The target was a SET domain-containing protein from Wallemia.

Target sequence: MTIEISATHPQPTHPGLIRVVKCPGEYMSYAVADRDIEKNQVLSYLDKATLAKNAYTSVQVSPTEHIELNSDLVYINHSCEPNVAFVVGIGGGVHDYYLKSLKNISKGEALEFFYPSTEYSMSQPFKCLCNTKSCLGEIKGAESIDKDTLNQFPLNDHIKLLKSL

Starting minibinder sequence: NEEWAREKIEELYEEFLEGLVRYFEYAMANRRKFGKSPEEIGQAIFEFLFELYLKEVEKVLAQQ

Computed backbone of the complex, before any changes:
């Protein structure tokens, strides 16, 4: 019997931007672009996000705080060659946080971000299967990645702070 | 309105102070992970949070 991972929020949350490809199996579903996207664009603010405990679907936004995305953005998986980034821990709070494109992205292309760009020490490390030339192998968060390697990726300010201590 | 801006800035300052305590407590509880002294850690956290605070104050003042 195939086990489907069901969303805990009404769907779709980002029609015309993100389409979710549902796949049987834990963590197998993923997000694709629902239109062509130019690089360096703000794609979405994190309008539905709430403060949360650390969990697989949560995003770390400071040394001590995480948010639940509460939207289809949770289906954006990891890549060591990302095409989007979360920009968090900025401004006056969660309402200023957003997702941005890093590259031109074609409709149907998977949306992927670099998890250590927000996650300092992950409770559930995993082996990356991205198969890119930049692949780091095991993904445990920014703590385990040397600064020279880490600085080749987009990083949020809380990661920069933590790596400087 | 000036009263709104003053109240907002006071809120931002309180958040800044709370952040200082919270981040420093986190850093001391995880001290074995970091190489800097407590004094250096405190300074880094202060500079980080104070810069965020100043950016928010500038935004509030620009709205007046």
């Amino acid at each position: 019997m195939t086990i489907e991972i069901s969303a805990t929020h009404p769907q779709p949350t980002h029609p015309g931007l993100i389409r979710v490809v549902k796949c049987p199996g834990e963590y197998m579903s993923y997000a694709v672009a629902d239109r062509d996207i130019e690089k360096n664009q703000v794609l979405s603010y994190l309008d539905k996000a709430t403060l949360a405990k650390n969990a697989y679907t949560s995003v770390q936004v400071s040394p001590t705080e995480h948010i639940e995305l509460n939207s289809d953005l949770v289906y954006i998986n990891h890549s060591c060659e990302p095409n989007v980034a979360f920009v968090v821990g900025i401004g006056g709070g969660v309402h200023d946080y957003y997702l941005k494109s890093l590259k031109n992205i074609s409709k149907g292309e998977a949306l992927e971000f670099f998890y250590p760009s927000t996650e300092y020490s992950m409770s559930q490390p995993f082996k990356c299967l991205c198969n890119t030339k930049s692949c780091l192998g095991e993904i445990k968060g920014a703590e385990s990645i040397d600064k020279d390697t880490l600085n080749q990726f987009p990083l949020n300010d809380h990661i920069k702070l933590l790596k400087s201590l | 309105n000036e009263e709104w801006a003053r109240e907002k800035i006071e809120e931002l300052y309180e958040e800044f102070l709370e952040g200082l305590v919270r981040y420093f407590e986190y850093a001391m509880a995880n001290r074995r992970k970091f190489g800097k002294s407590p004094e250096e850690i405190g300074q880094a956290i202060f500079e980080f949070l104070f810069e965020l605070y100043l950016k928010e104050v500038e935004k509030v003042l620009a709205q007046q």

Every structure and binding effect described here was predicted by computation, and none was measured.

The first step, Q43R+A44I in the binder's second helix, gave a predicted loss against the starting design. Position 43 made no lasting contact as either glutamine or arginine. A44 had only grazed the target's L161 and L165, whereas isoleucine rested against S164 and L165. Some contacts formed elsewhere, including binder I45 against target L165, but the hydrogen bonds from binder R22, Y23 and G35 to target T64, S62 and L165, respectively, disappeared. The added bulk may have shifted the binder in its site, though the effects of the two mutations could not be separated. The starting sequence remained the working design.

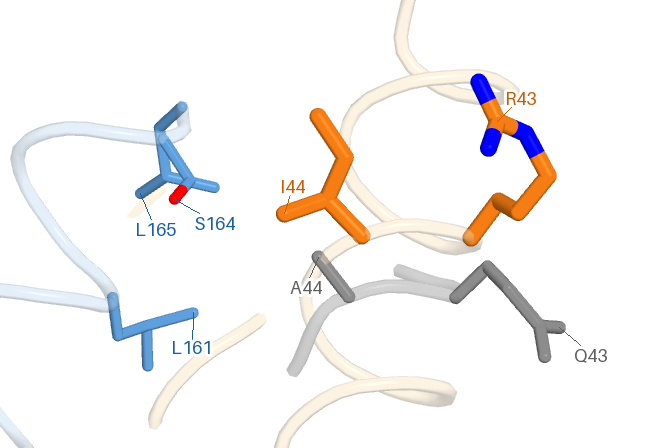
Q43R+A44I is shown with target L161, S164 and L165, with old side chains in gray, new ones in orange and target residues in blue. Here and below, any dashes link polar atoms that lie close in one sampled model; the text goes by what most predictions agree on, which may be fewer bonds.

E15I, in the first helix, was expected to hurt badly and was dropped. The variant could not be placed on the target with confidence, although E15 had made no consistent contact there. The contacts did not explain this result.

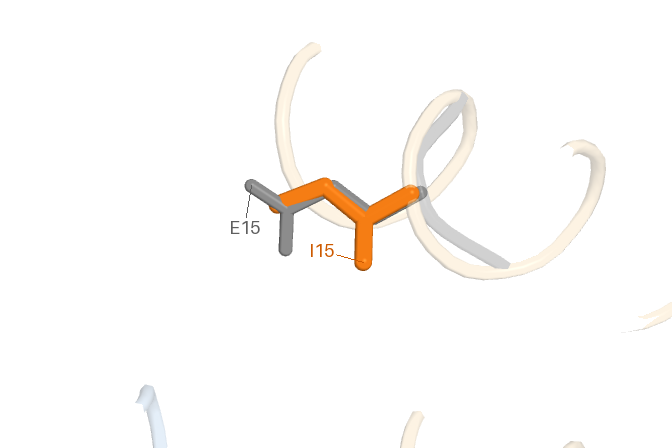
E15I is shown with the variant laid onto the earlier design's pose and no target residue close enough to draw.

A44I+L52Q brought a large predicted loss and was also discarded. Both second-helix residues had sat at the fringe of the interface, A44 near target L161 and L165, and L52 just reaching target G89. The double mutant had no reliable binding mode. A44I had now appeared in two losing variants, which suggested limited room for a branched side chain there, but both times it had come with another mutation.

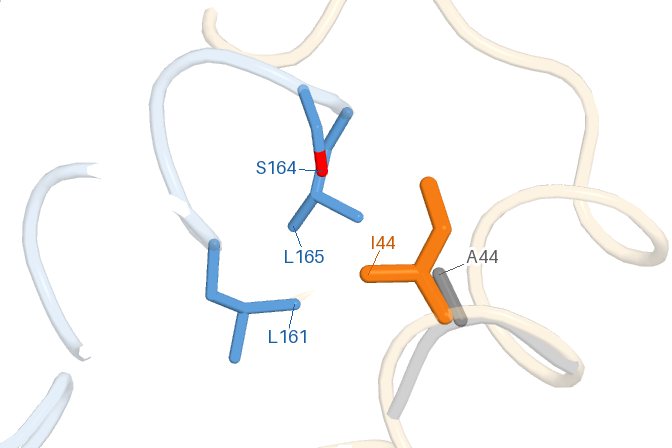
A44I is overlaid on the earlier design's pose beside target L161, S164 and L165.

K36M, in the loop between the binder's helices, was expected to hurt severely. The lysine had lain against S164 and L165 at the end of the target chain, hydrogen bonding to the backbone of S164 and pairing its own backbone with that of L165. Methionine offers similar length without the charged, hydrogen-donating tip, and with it no convincing complex emerged. A long, wholly nonpolar side chain may have been a poor match for those backbone groups, and the lysine stayed.

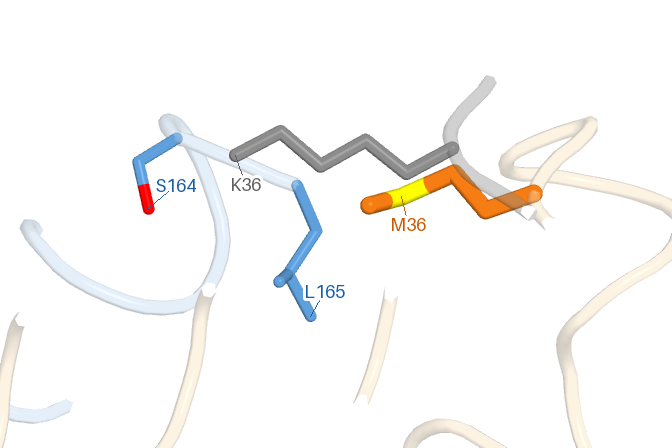
K36M is shown next to target S164 and L165.

A large predicted loss also followed Y23V in the first helix. The tyrosine had covered the target loop formed by S62, P63 and T64 and made a hydrogen bond to S62. Valine has neither the reach nor the hydroxyl to do the same, which probably explained why the variant found no dependable placement. The working design was unchanged.

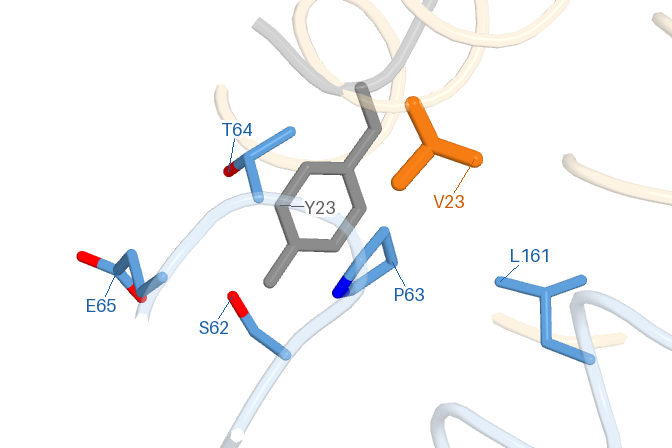
Y23V is shown with target S62, P63, T64, E65 and L161.

R32D+L52I produced a predicted gain and became the working design. Position 32, late in the first helix, had no stable contact with the target before or after the charge reversal, and isoleucine at 52 gave up the leucine's faint touch on target G89. Binder Y23 also lost its hydrogen bond to target S62, and binder K33 its salt bridge to target E143. Nothing in these contacts accounted for the gain, and neither mutation could be credited alone.

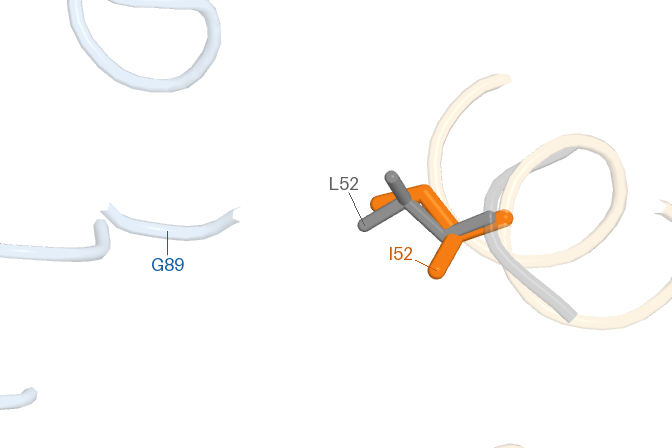
L52I is shown near target G89.

With I52Q, predicted binding was essentially unchanged, so the isoleucine was retained. Glutamine brushed target G89, where isoleucine had made no persistent contact. That a polar amide could replace a hydrocarbon suggested that little hydrophobic packing depended on position 52 in this design. It also cast more suspicion on A44I in the earlier A44I+L52Q pair, although the background had differed.

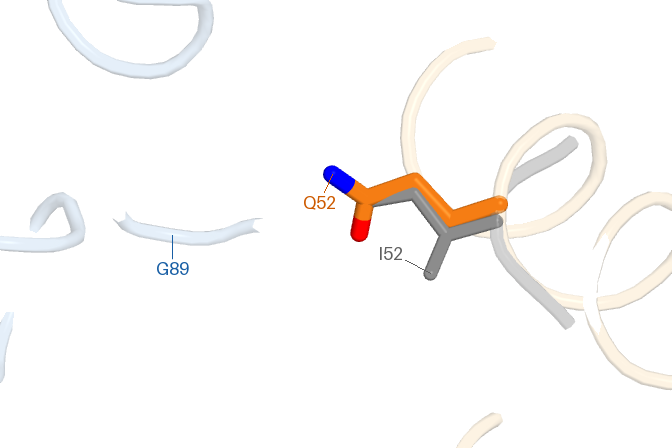
I52Q is shown alongside target G89.

Y23D was expected to hurt greatly and was not kept. Even without its hydrogen bond, the tyrosine in the working design had leaned on target S62 and P63, and with aspartate the binder's position became uncertain. A carboxylate near target E65 could have been unwelcome, but neutral valine had also fared very poorly, so loss of the large ring was the simpler inference.

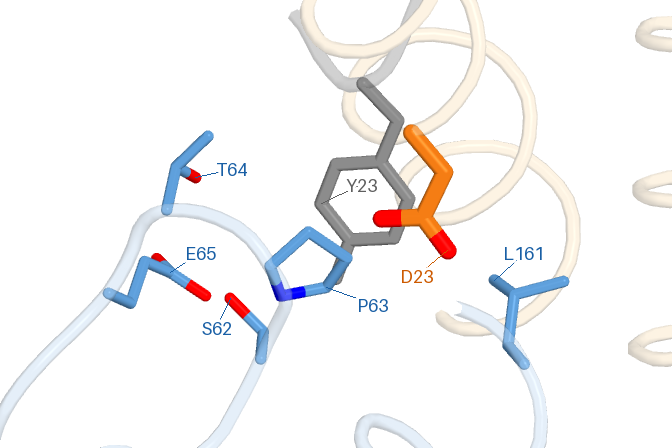
Y23D is shown with the target's S62 to E65 loop and L161.

E15I, tried again on the design carrying R32D+L52I, gave a predicted loss and was again left out. This time the complex could be modelled, but neither glutamate nor isoleucine engaged the target. The cause may have lain within the binder, since glutamate generally suits an exposed helical position better than a hydrophobic, beta-branched residue does.

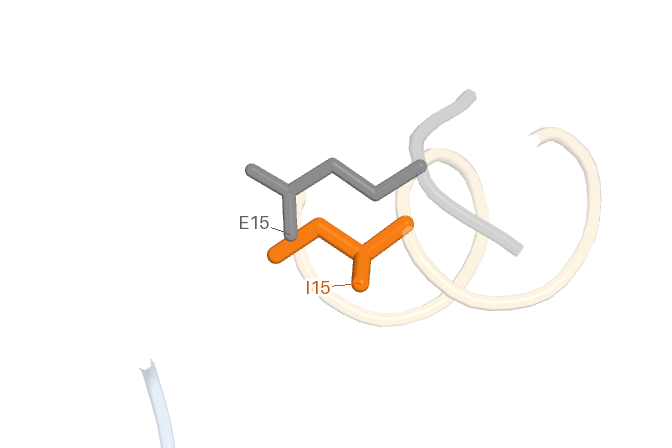
E15I is shown on the binder, with no target residue near enough to appear.

The loop mutation F34I led to a large predicted loss. The phenylalanine had nestled against target Y120, L162 and L165, a hydrophobic group well suited to a broad aromatic ring. The isoleucine variant could not be reliably positioned, so F34 stayed. Because isoleucine is also hydrophobic, the ring's size and shape seemed to matter beyond its greasiness.

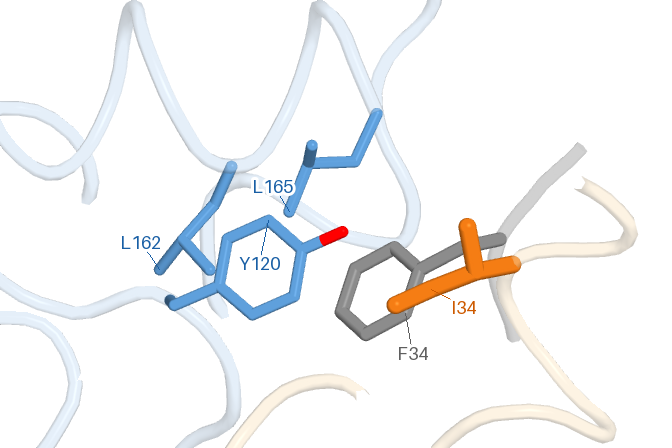
F34I is shown among target Y120, L162 and L165.

K59L, toward the end of the second helix, was expected to hurt and was set aside. In the working design the lysine had only skimmed target G91, and leucine made no regular contact at all. Packing also disappeared between binder E56 and target G91, and farther away between binder Y23 and target S62. The lysine may therefore have helped indirectly, by influencing how the binder sat.

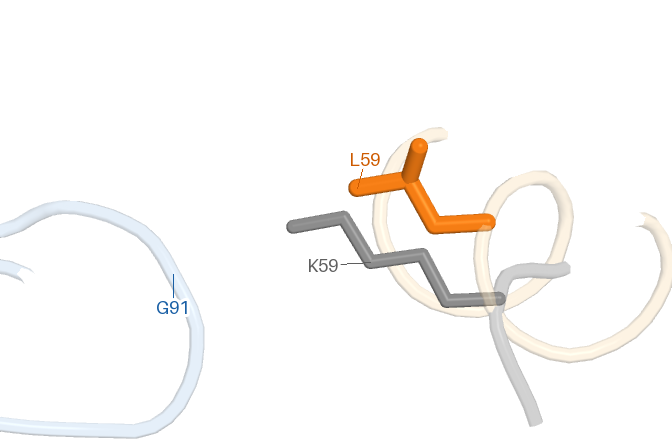
K59L is shown near target G91.

K36G+F48Y yielded a predicted gain, and both mutations entered the working design. In the second helix, F48 had rested on target D157 and L161. Tyrosine kept those partners and also reached P63 and H158, spanning the gap between a target loop and a target helix, where its hydroxyl plausibly suited the partly polar surroundings. Glycine at 36 preserved the backbone hydrogen bond with target L165 but gave up the lysine's packing and its bond to target S164.

The first helix adjusted too. Binder Y23 now hydrogen bonded to target S62 and E65 and moved its packing from S62 to T64, while binder R22 let go of T64. The new tyrosine looked the likelier source of the gain, but this step alone could not establish that.

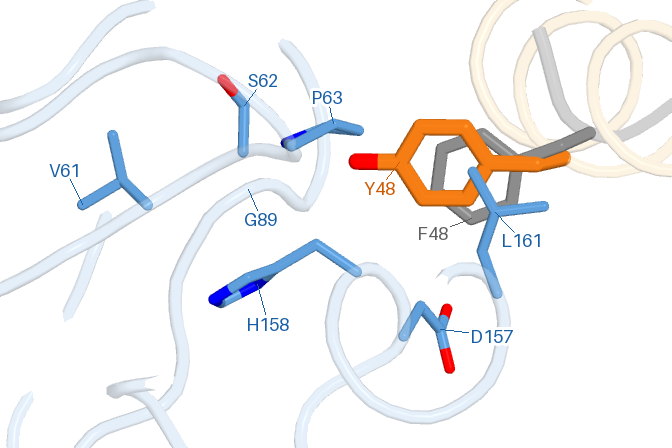
F48Y is shown with target residues including P63, D157, H158 and L161.

I45P was expected to do considerable harm, and the isoleucine was kept. I45 had made hydrophobic contact with target L161 from within the second helix, and the proline variant had no credible bound arrangement. Proline lacks the amide hydrogen that a helix needs, so it probably distorted the segment carrying binder Y48 as well as removing that contact.

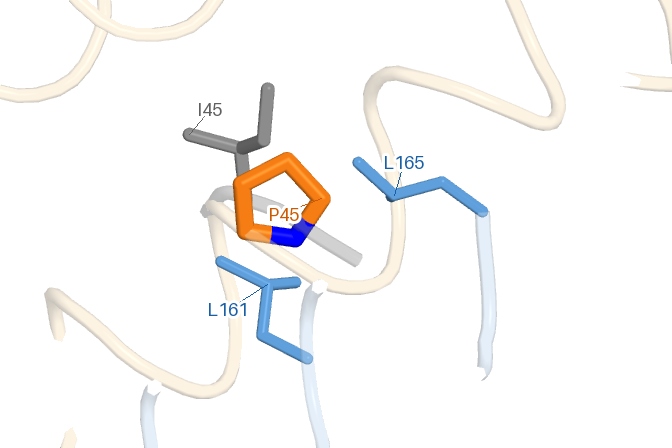
I45P is superimposed on the earlier design's pose beside target L161 and L165.

For F34V+E56D the result was a large predicted loss, and neither mutation was carried forward. Both shortened a contacting side chain: F34 had lain against target Y120, L162 and L165, while E56, in the second helix, had touched target G91 and hydrogen bonded to the backbone of G92. No trustworthy complex was obtained. Given the result for F34I, losing the ring might have been enough, which left the cost of the shorter acid unknown.

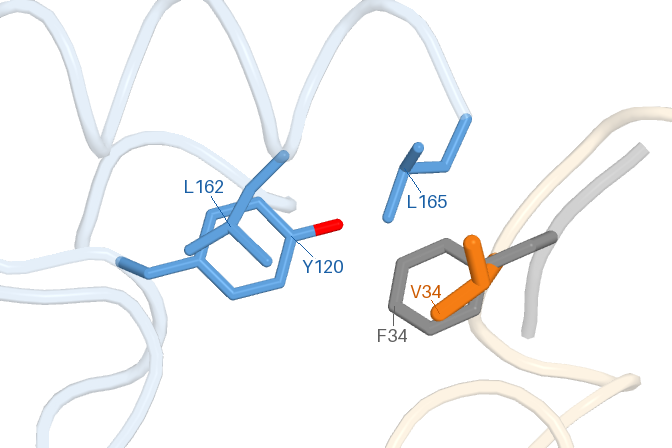
F34V is placed on the earlier design's pose with target Y120, L162 and L165.

Y23N+E56S was likewise expected to hurt badly and was rejected. Y23 had hydrogen bonded to target S62 and E65 while covering P63 and T64, and E56 had reached target G91 and G92. With smaller polar residues at both positions, the binder had no well-defined place on the target. Asparagine can form hydrogen bonds but cannot supply an aromatic face, so the result fitted the other replacements of Y23, although E56S may have contributed.

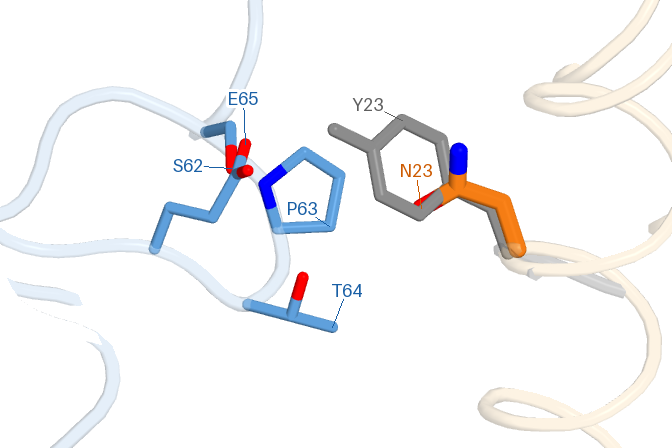
Y23N is mapped onto the earlier design's pose next to target S62, P63, T64 and E65.

G36D+E56Q came out as a predicted loss, leaving the working design as it was. Aspartate at 36 lost the backbone hydrogen bond that glycine had made with target L165. Glutamine at 56 still lay against target G91 but no longer bonded to the backbone of G92, perhaps because a neutral amide is a weaker acceptor than a carboxylate. Either missing bond could have contributed to the loss.

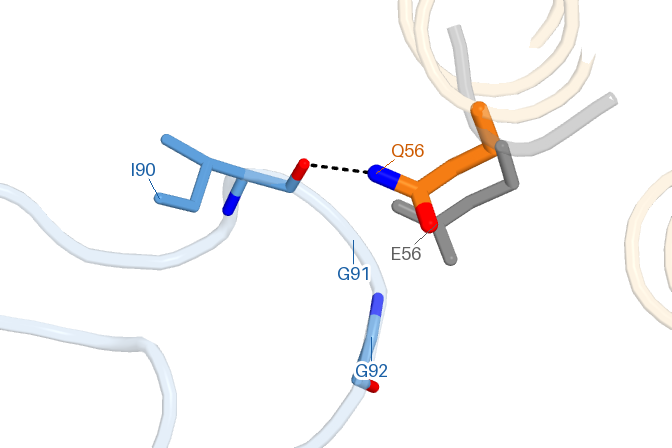
E56Q is shown by target I90, G91 and G92.

Y48F+I52L, which restored the starting residues at both positions, caused a large predicted loss and was not adopted. Phenylalanine retained target D157 and L161 but no longer reached P63 or H158. At 52, the isoleucine's light contact with target G89, I90 and G91 shrank to G89 alone. Binder Y23 lost its hydrogen bond to target E65 and binder I45 came away from target L161, although binder R22 and Y26 regained target T64 and P63, respectively. The pattern pointed toward the tyrosine hydroxyl without excluding a role for position 52.

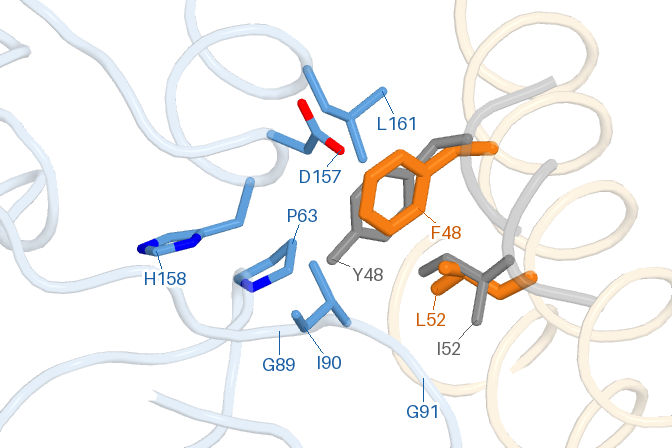
Y48F+I52L is shown with target P63, G89, I90, G91, D157, H158 and L161.

G36K was expected to help, and it joined the working design. Lysine kept the backbone pairing that glycine had made with target L165, and it restored both the packing on that residue and the hydrogen bond to the backbone of target S164. These apparently outweighed the loss of contact between binder F34 and target L162. Since lysine outperformed glycine here, the earlier gain from K36G+F48Y could reasonably be assigned to F48Y.

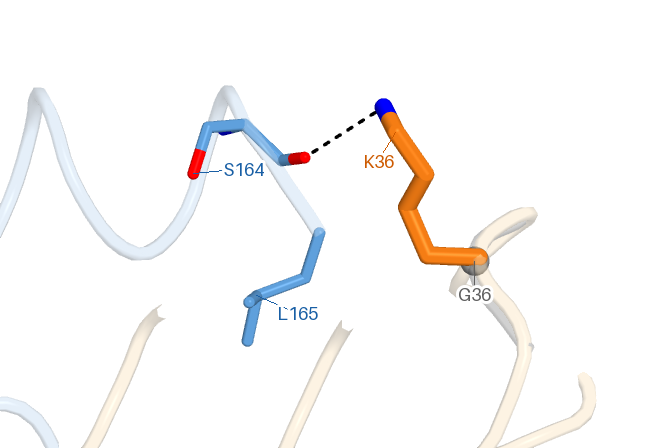
G36K is shown beside target S164 and L165.

That design was the best of the run. It carried R32D+F48Y+L52I, had a confidently modelled interface and represented a large predicted gain over the start.

Final sequence: NEEWAREKIEELYEEFLEGLVRYFEYAMANRDKFGKSPEEIGQAIFEYLFEIYLKEVEKVLAQQ

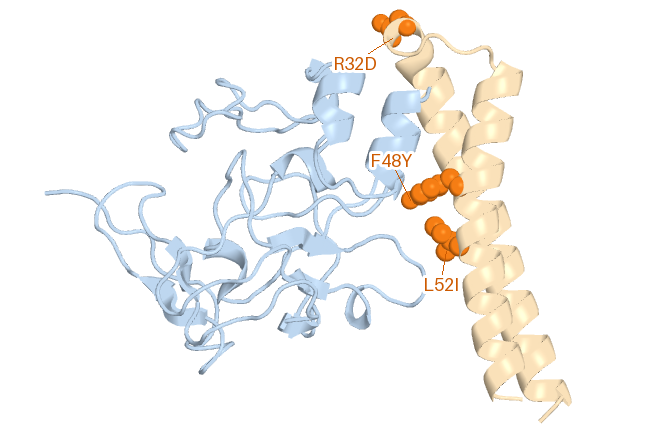
The whole final complex is shown with the target in pale blue, the binder in pale orange and the side chains changed by R32D+F48Y+L52I as orange spheres.

Overall, the predictions favored a binder that met this target with aromatic side chains at positions 23, 34 and 48. Tyrosine at 23 covered target P63 and T64 while hydrogen bonding to S62 and E65. Tyrosine was preferred to phenylalanine at 48, where it linked target P63 with D157, H158 and L161. Phenylalanine at 34 lay against target L165, and binder I41 and I45 added hydrophobic contact with target L165 and L161, respectively.

Around that core, the predictions favored long, charged side chains at positions that bonded to the target's backbone: lysine at 36 for S164 and L165, and glutamate at 56 for G92, though E56 was only ever changed alongside another residue. They also favored E15 and K59 over the hydrophobic replacements tried, despite little or no direct contact. Position 52 accepted isoleucine or glutamine, and the separate value of D32 remained unknown. The changes to avoid, by these predictions, were smaller nonaromatic residues at 23 or 34, methionine at 36, proline at 45 and, less certainly, added bulk at 44.